Substitutions in a minibinder against a Mesorhizobium tail assembly chaperone

The starting design is a 72-residue minibinder modelled against a tail assembly chaperone from an unclassified Mesorhizobium, or possibly one domain of it. All structures and binding outcomes here come from computation, not from measurement.

Target sequence: MKFVLTKEYRYWWPVKIERPDPVNPGKWQVQSYMHEFVGVSEDEAKALNKEIEALSTAEEKRAHEHDLLIKASRNWRDVIDDDKNAVEFTEELLRQALQDTWYRVGLYNAYASSLASPAARKGN

Starting binder: SRRREAFLRRIEEAEDRSEVISAMARFAAVDYAFMSFIRSFIDYIYSGGSSSSGSLEELRRFARDFAEKYLD

Predicted starting complex, target first:
């Protein structure tokens, strides 16, 4: 297949989240969903990093820690609430989910893994 | 430090590139250090480290350098 040059390269990638099993003490469970990423150019990533590095405190930098990841995210599916209803993707809900360390481990791993594949190289 | 040593041991024990990536991602997530991790990782990828010819040992070297730069 030939190389397709596109302005916005979107792709779905699995996210696996390992967290304590509330039913089986001392055991882990795996939750998973599909996350839609979009390629972020090297120039865009550098510009965001420069903005964050210009912030004066570690606390300010932490507040913007996920700006790149948010910019790289467009959608998700197979995300449900306690009532088993689908939860629609929003930037606000993604930022909220990123406050959970178990979720962060899953999403950071998914994003980094997607960049190591041939399909993701265009974006970064 | 004990955290650095535990991380480095996990890197040396990893059997494939996925395990090294997962270890780095986990470490970055625990420390809330996405930008430190991902910026370095993107640079590594664009220097040819993500190609099919990239070796596990090259990725281990990157992970060790990451630990020295970021960790105590």
């Amino acid at each position: 297949m030939k190389f397709v040059l596109t302005k916005e390269y979107r792709y779905w990638w699995p996210v696996k989240i390992e967290r304590p099993d509330p039913v089986n003490p001392g055991k882990w469970q795996v939750q998973s969903y599909m996350h839609e990423f979009v390629g972020v150019s090297e120039d865009e990533a550098k510009a965001l990093n420069k903005e964050i590095e210009a912030l004066s405190t570690a606390e300010e930098k932490r507040a913007h820690e996920h700006d790149l990841l948010i910019k790289a995210s467009r959608n998700w599916r197979d995300v449900i609430d306690d009532d088993k209803n689908a939860v629609e993707f929003t930037e606000e809900l993604l930022r909220q989910a990123l406050q959970d360390t178990w979720y962060r481990v899953g999403l950071y791993n998914a994003y980094a893994s997607s960049l190591a594949s041939p399909a993701a190289r265009k974006g970064n | 430090s004990r955290r650095r040593e535990a991380f480095l041991r996990r890197i040396e024990e990893a059997e494939d590139r996925s395990e090294v990536i997962s270890a780095m991602a986990r470490f970055a997530a625990v420390d809330y250090a996405f930008m430190s991790f991902i910026r370095s990782f993107i640079d590594y990828i664009y220097s040819g480290g993500s190609s099919s010819s990239g070796s596990l040992e090259e990725l281990r070297r990157f992970a060790r350098d990451f630990a020295e730069k970021y960790l105590d």

The binder lies against a largely helical surface. Its second helix sets A25, R26, A28 and A29 along the target stretch from R104 to N109. Binder Y32, in the following loop, sits among target R62, E65, H66 and R104. From the third helix, F34 meets target L68, L69, Y108 and Y111, while M35 meets target N49, I52, E65 and L68. Each mutant is compared with the parent, meaning the best design so far, and its substitutions are kept only if it improves on that parent.

Under R39V, the predicted affinity of this binder moves downward. Both side chains pack on target N49 from the third helix, but with valine the hydrogen bonds from binder Y32 to target Q99 and from the M35 backbone to target E65 disappear. A short, branched residue may suit this polar patch less well than a long, charged one.

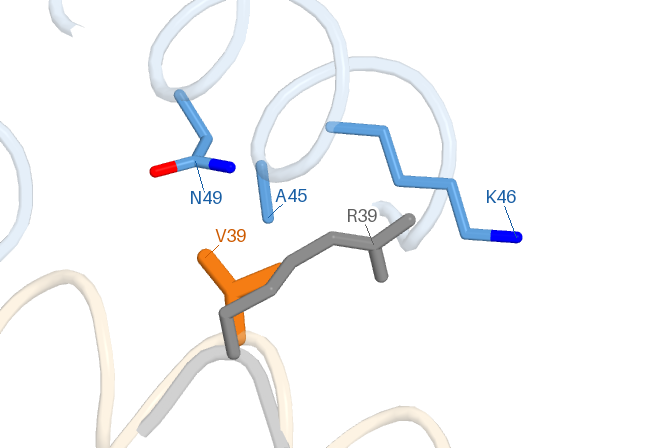
R39V beside target A45, K46 and N49, with the old side chain gray, the new one orange and target residues blue. The close-ups each come from a single predicted structure, whose polar contacts are dashed; the discussion ignores those that don't recur across predictions.

The A29V/R39V mutant's predicted grip on the target is far looser than the parent's, and no reliable pose emerges. In the parent, A29 fits against target R104, V105 and Y108, with a backbone hydrogen bond to R104. R39V alone costs less, so valine at 29 probably adds crowding.

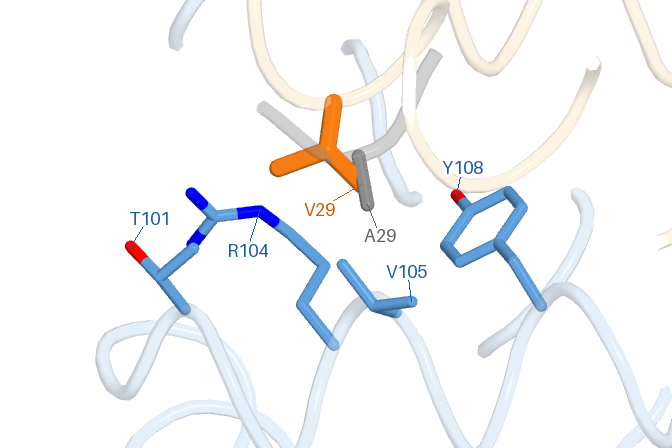
A29V with target T101, R104, V105 and Y108.

I21A/S36D, applied to this binder, yields a much weaker predicted binder, whose placement is uncertain. Binder I21 normally rests on target A112, and S36 grazes target E65. Lost hydrophobic bulk and repulsion between two acids are both plausible causes, and this pair cannot separate them.

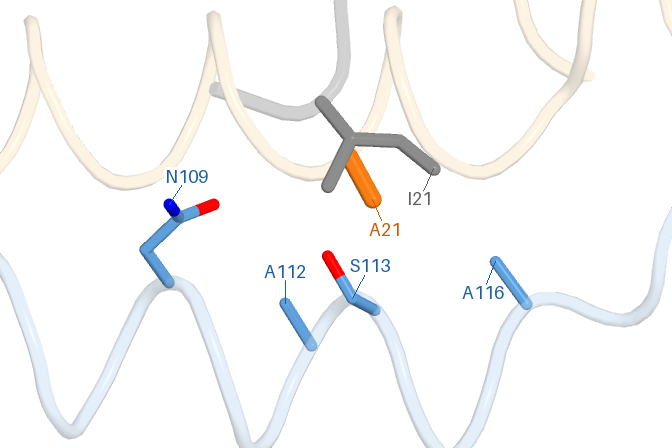
I21A with target N109, A112, S113 and A116.

For V30W, the computed verdict is detrimental. Valine, on the second helix, only brushes target T101, whereas tryptophan packs against it. The contacts do not explain the loss, but added contact is evidently not enough.

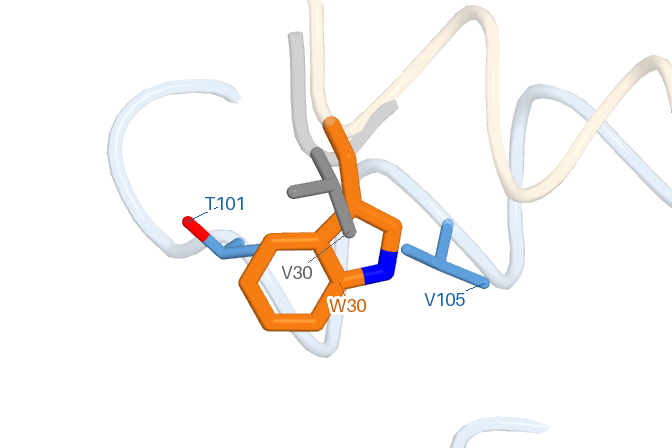
V30W with target T101 and V105.

With M35A, predicted affinity falls sharply. Methionine reaches target N49, I52, E65 and L68, while alanine keeps only E65. Binder I38 picks up target L68 and Y108, but the second helix loses several contacts. The long, flexible side chain seems to fill a space that a methyl group cannot.

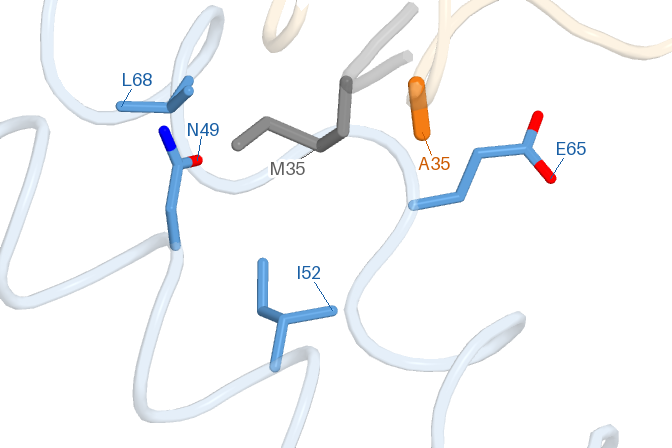
M35A with target N49, I52, E65 and L68.

The V30K/S51N mutant is modelled to hold the target far more loosely. Lysine, like valine, hardly meets target T101, and loop position 51 has no lasting target contact with either residue. The contacts leave this drop unexplained.

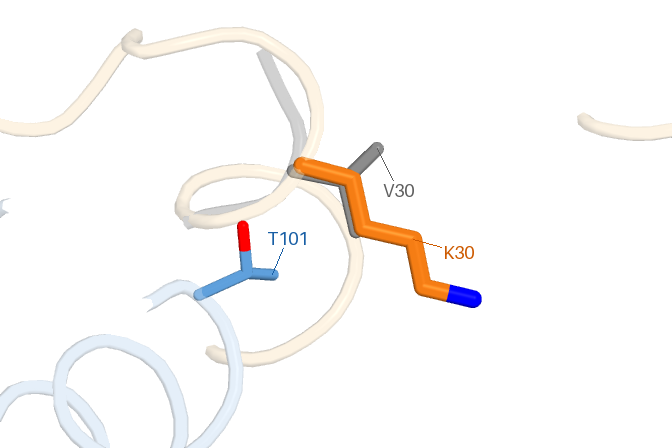
V30K near target T101.

R26F/I42L yields a far looser binder in the prediction. Phenylalanine packs on target V105 as arginine does, and leucine at binder position 42 only skims target A45 and L115. Binder F34 loses target H66 and I38 gains target L68, but these small shifts do not identify a cause.

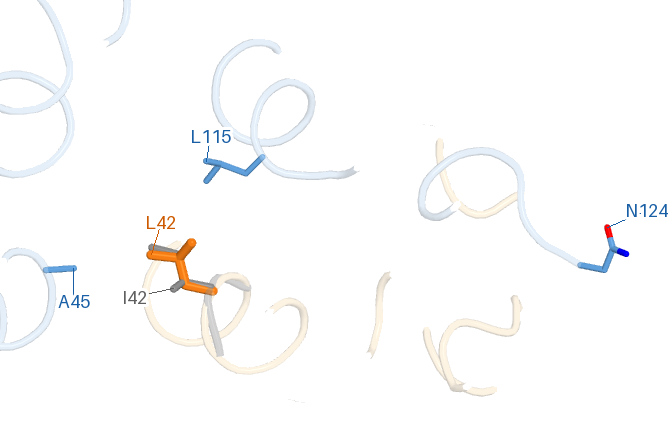
I42L with target A45, L115 and N124.

The computed verdict on I45V is strongly detrimental, with no dependable pose. Isoleucine, on the third helix, makes only glancing contact with target L115 and A116. That hardly accounts for the cost of removing one carbon, so the side chain may also support the binder's own fold.

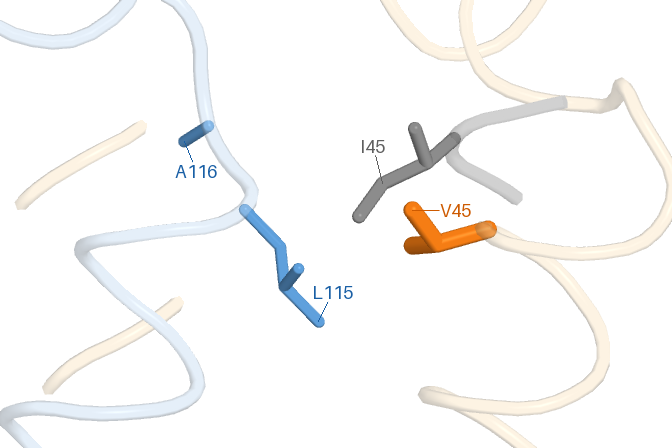
I45V with target L115 and A116.

Under F41L, predicted affinity moves upward. Leucine packs on target A112 as phenylalanine does. Elsewhere, binder Y32 gains a hydrogen bond to target H66 and F37 reaches target Y108, while I21 and F34 stop packing on target A112 and E65, respectively. The smaller hydrophobic side chain may let the third helix settle more comfortably. This mutant becomes the parent.

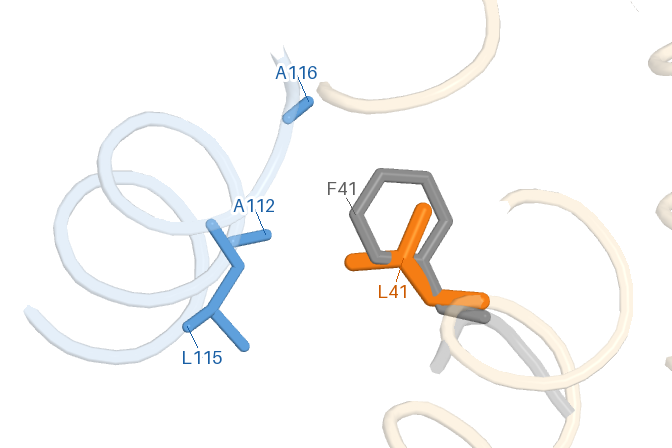
F41L with target A112, L115 and A116.

The R39K mutant's expected grip is about as tight as before. In the new parent, R39 forms a salt bridge with target E53, and lysine preserves it. Taken with R39V, this suggests that reach and positive charge matter more than arginine itself. The parent keeps R39.

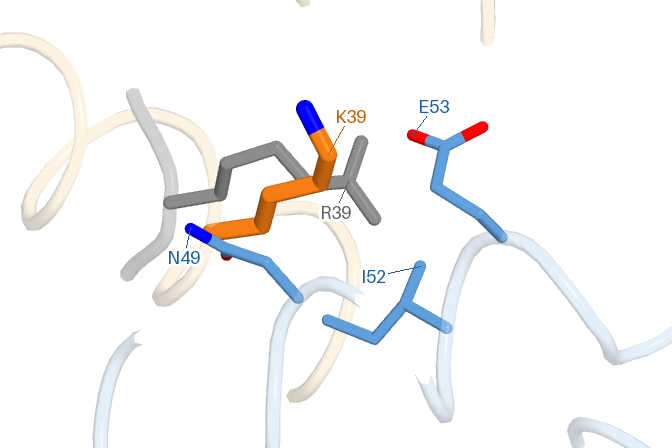
R39K with target N49, I52 and E53.

Y32H/S52G, applied to this parent, gives much weaker predicted binding. Tyrosine packs among target R62, E65, H66 and R104 and hydrogen-bonds to H66 and Q99. Histidine bonds to R62, E65 and R104 instead but packs only on R62, and the backbones of binder F34 and M35 lose their bonds to target E65. Binder position 52 stays clear of the target, although glycine could still alter its loop.

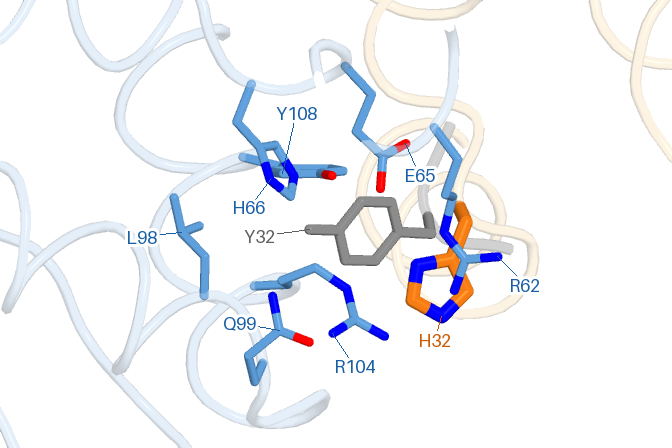
Y32H with target R62, E65, H66, Q99 and R104 among the surrounding residues.

For Y46R/S50L, the computed verdict is beneficial. Arginine keeps tyrosine's packing on target E42 and adds a salt bridge to it. Loop residue S50 has no persistent contact in the parent, whereas leucine lies on target A116 and A120 and makes a backbone hydrogen bond to target S117. Charge pairing and cover for two alanines could each help, and neither is isolated here. Both substitutions join F41L in the new parent.

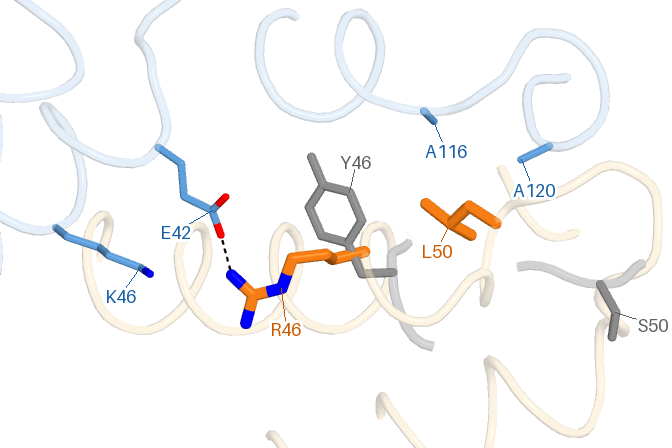
Y46R and S50L with target E42, K46, A116 and A120, the old binder laid onto the new pose.

Under Y32H/D43E, modelled affinity declines. Histidine again trades most of tyrosine's packing and its bond to target Q99 for other hydrogen bonds, and binder F34 and M35 again lose their backbone bonds to target E65. Neither acid at binder position 43 holds a target contact, which points tentatively to position 32.

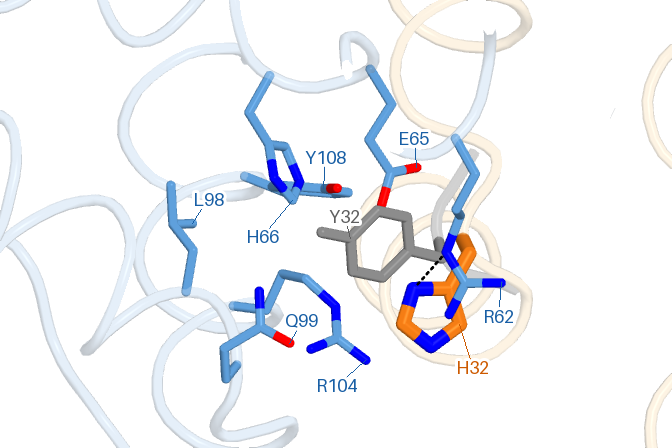
Y32H with target neighbours including R62, E65, Q99 and R104.

The M35A mutant, made on the current parent, has a far looser predicted grip. Alanine retains the backbone hydrogen bond to target E65 but none of methionine's packing, and binder I38 swaps target L115 for L68. The same loss on two parents argues that the side chain itself matters.

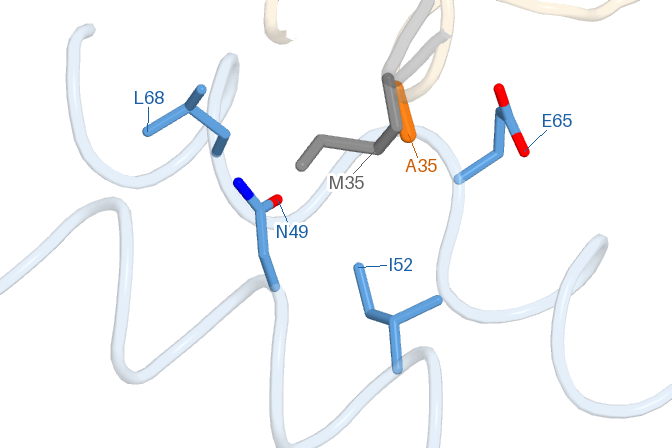
M35A facing target N49, I52, E65 and L68.

Y32H alone yields a looser predicted binder. The contacts repeat: less packing, no bond to target Q99, and no backbone bonds from binder F34 and M35 to target E65. Histidine is therefore sufficient for these changes. The larger tyrosine probably both fills the site and positions the start of the third helix.

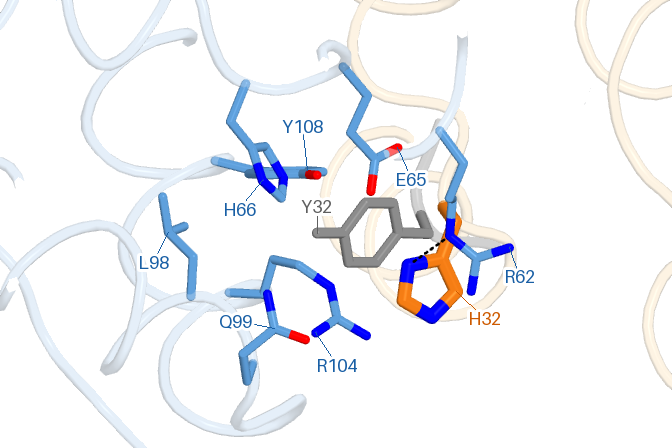
Y32H among target R62, E65, H66, L98, Q99, R104 and Y108.

R17V is computed to be strongly detrimental. Arginine, on the second helix, hydrogen-bonds to the backbone of target A119 and packs on target A120. Valine packs on target A120 and R121 but has no side-chain donor, and binder Y32 and F34 lose target Q99 and H66, respectively. The arginine may tether this end of the target.

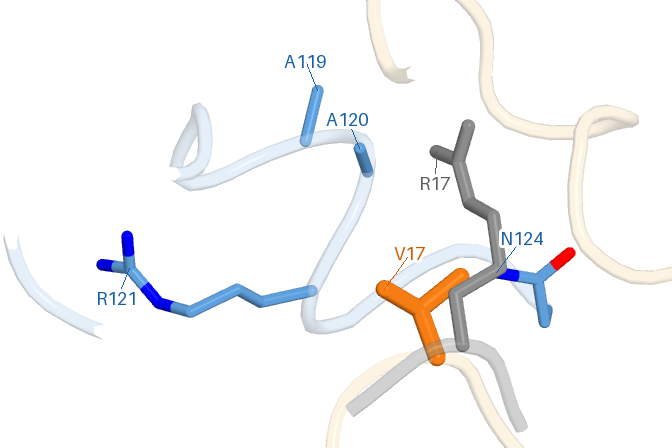
R17V with target A119, A120, R121 and N124.

With I38Y, expected affinity drops steeply, and the complex has no trustworthy pose. Isoleucine packs on target Y111 and L115 from the third helix. A long, rigid ring with a hydroxyl probably does not fit that hydrophobic space.

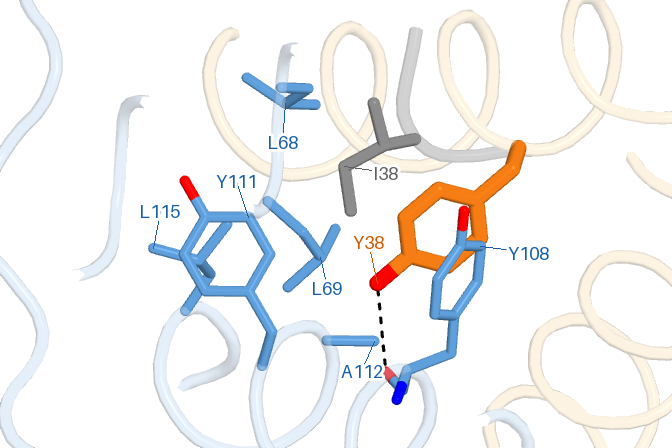
I38Y with target L68, L69, Y108, Y111, A112 and L115.

The Y32D mutant's predicted hold is far looser than the parent's. Aspartate forms a salt bridge with target R104 and hydrogen bonds to target H66 and Y108, but gives up packing on R62, E65 and H66 and the bond to Q99. As with histidine, new polar contacts apparently cannot replace the full ring.

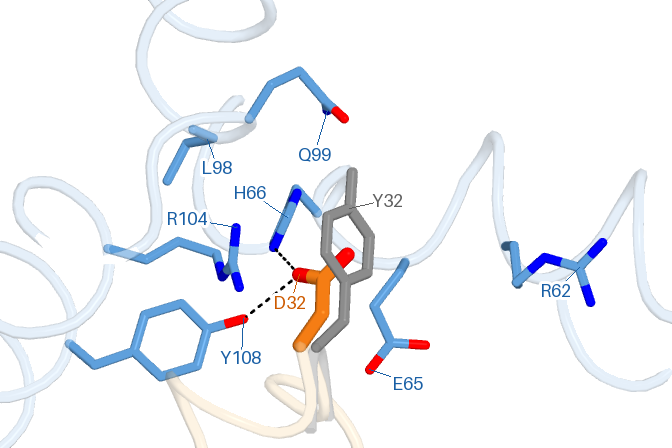
Y32D with target residues including H66, Q99, R104 and Y108.

The best design overall is F41L/Y46R/S50L. It is predicted to bind far better than the starting design, and its interface is modelled with confidence.

Final binder: SRRREAFLRRIEEAEDRSEVISAMARFAAVDYAFMSFIRSLIDYIRSGGLSSSGSLEELRRFARDFAEKYLD

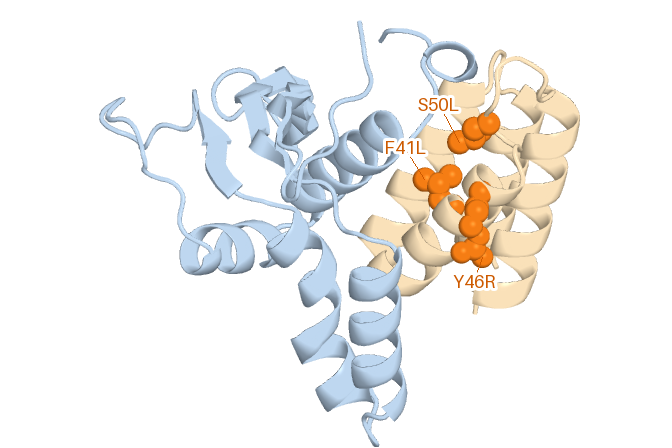
The final complex, with the target pale blue, the binder pale orange and side chains that differ from the start as orange spheres.

For this target, the predictions favor a closely fitted centre. Binder position 32 does best with tyrosine spanning target R62 to Q99, and position 35 with a long hydrophobic side chain reaching target I52 and L68. Positions 38, 41 and 45 suit aliphatic residues along target Y111, A112 and L115: isoleucine, leucine and isoleucine, respectively. Position 29 probably needs to stay small. F34 has broad contacts throughout the centre, though no mutant tests it.

Around that centre, the predictions favor binder R17 against the backbone of target A119, and arginine or lysine at 39 facing target E53. They also favor, as a pair, R46 beside target E42 and L50 over target A116 and A120. They disfavor shortening binder positions 17, 32, 35 or 45, placing tyrosine at 38 or tryptophan at 30, and exchanging central packing for extra polar contacts.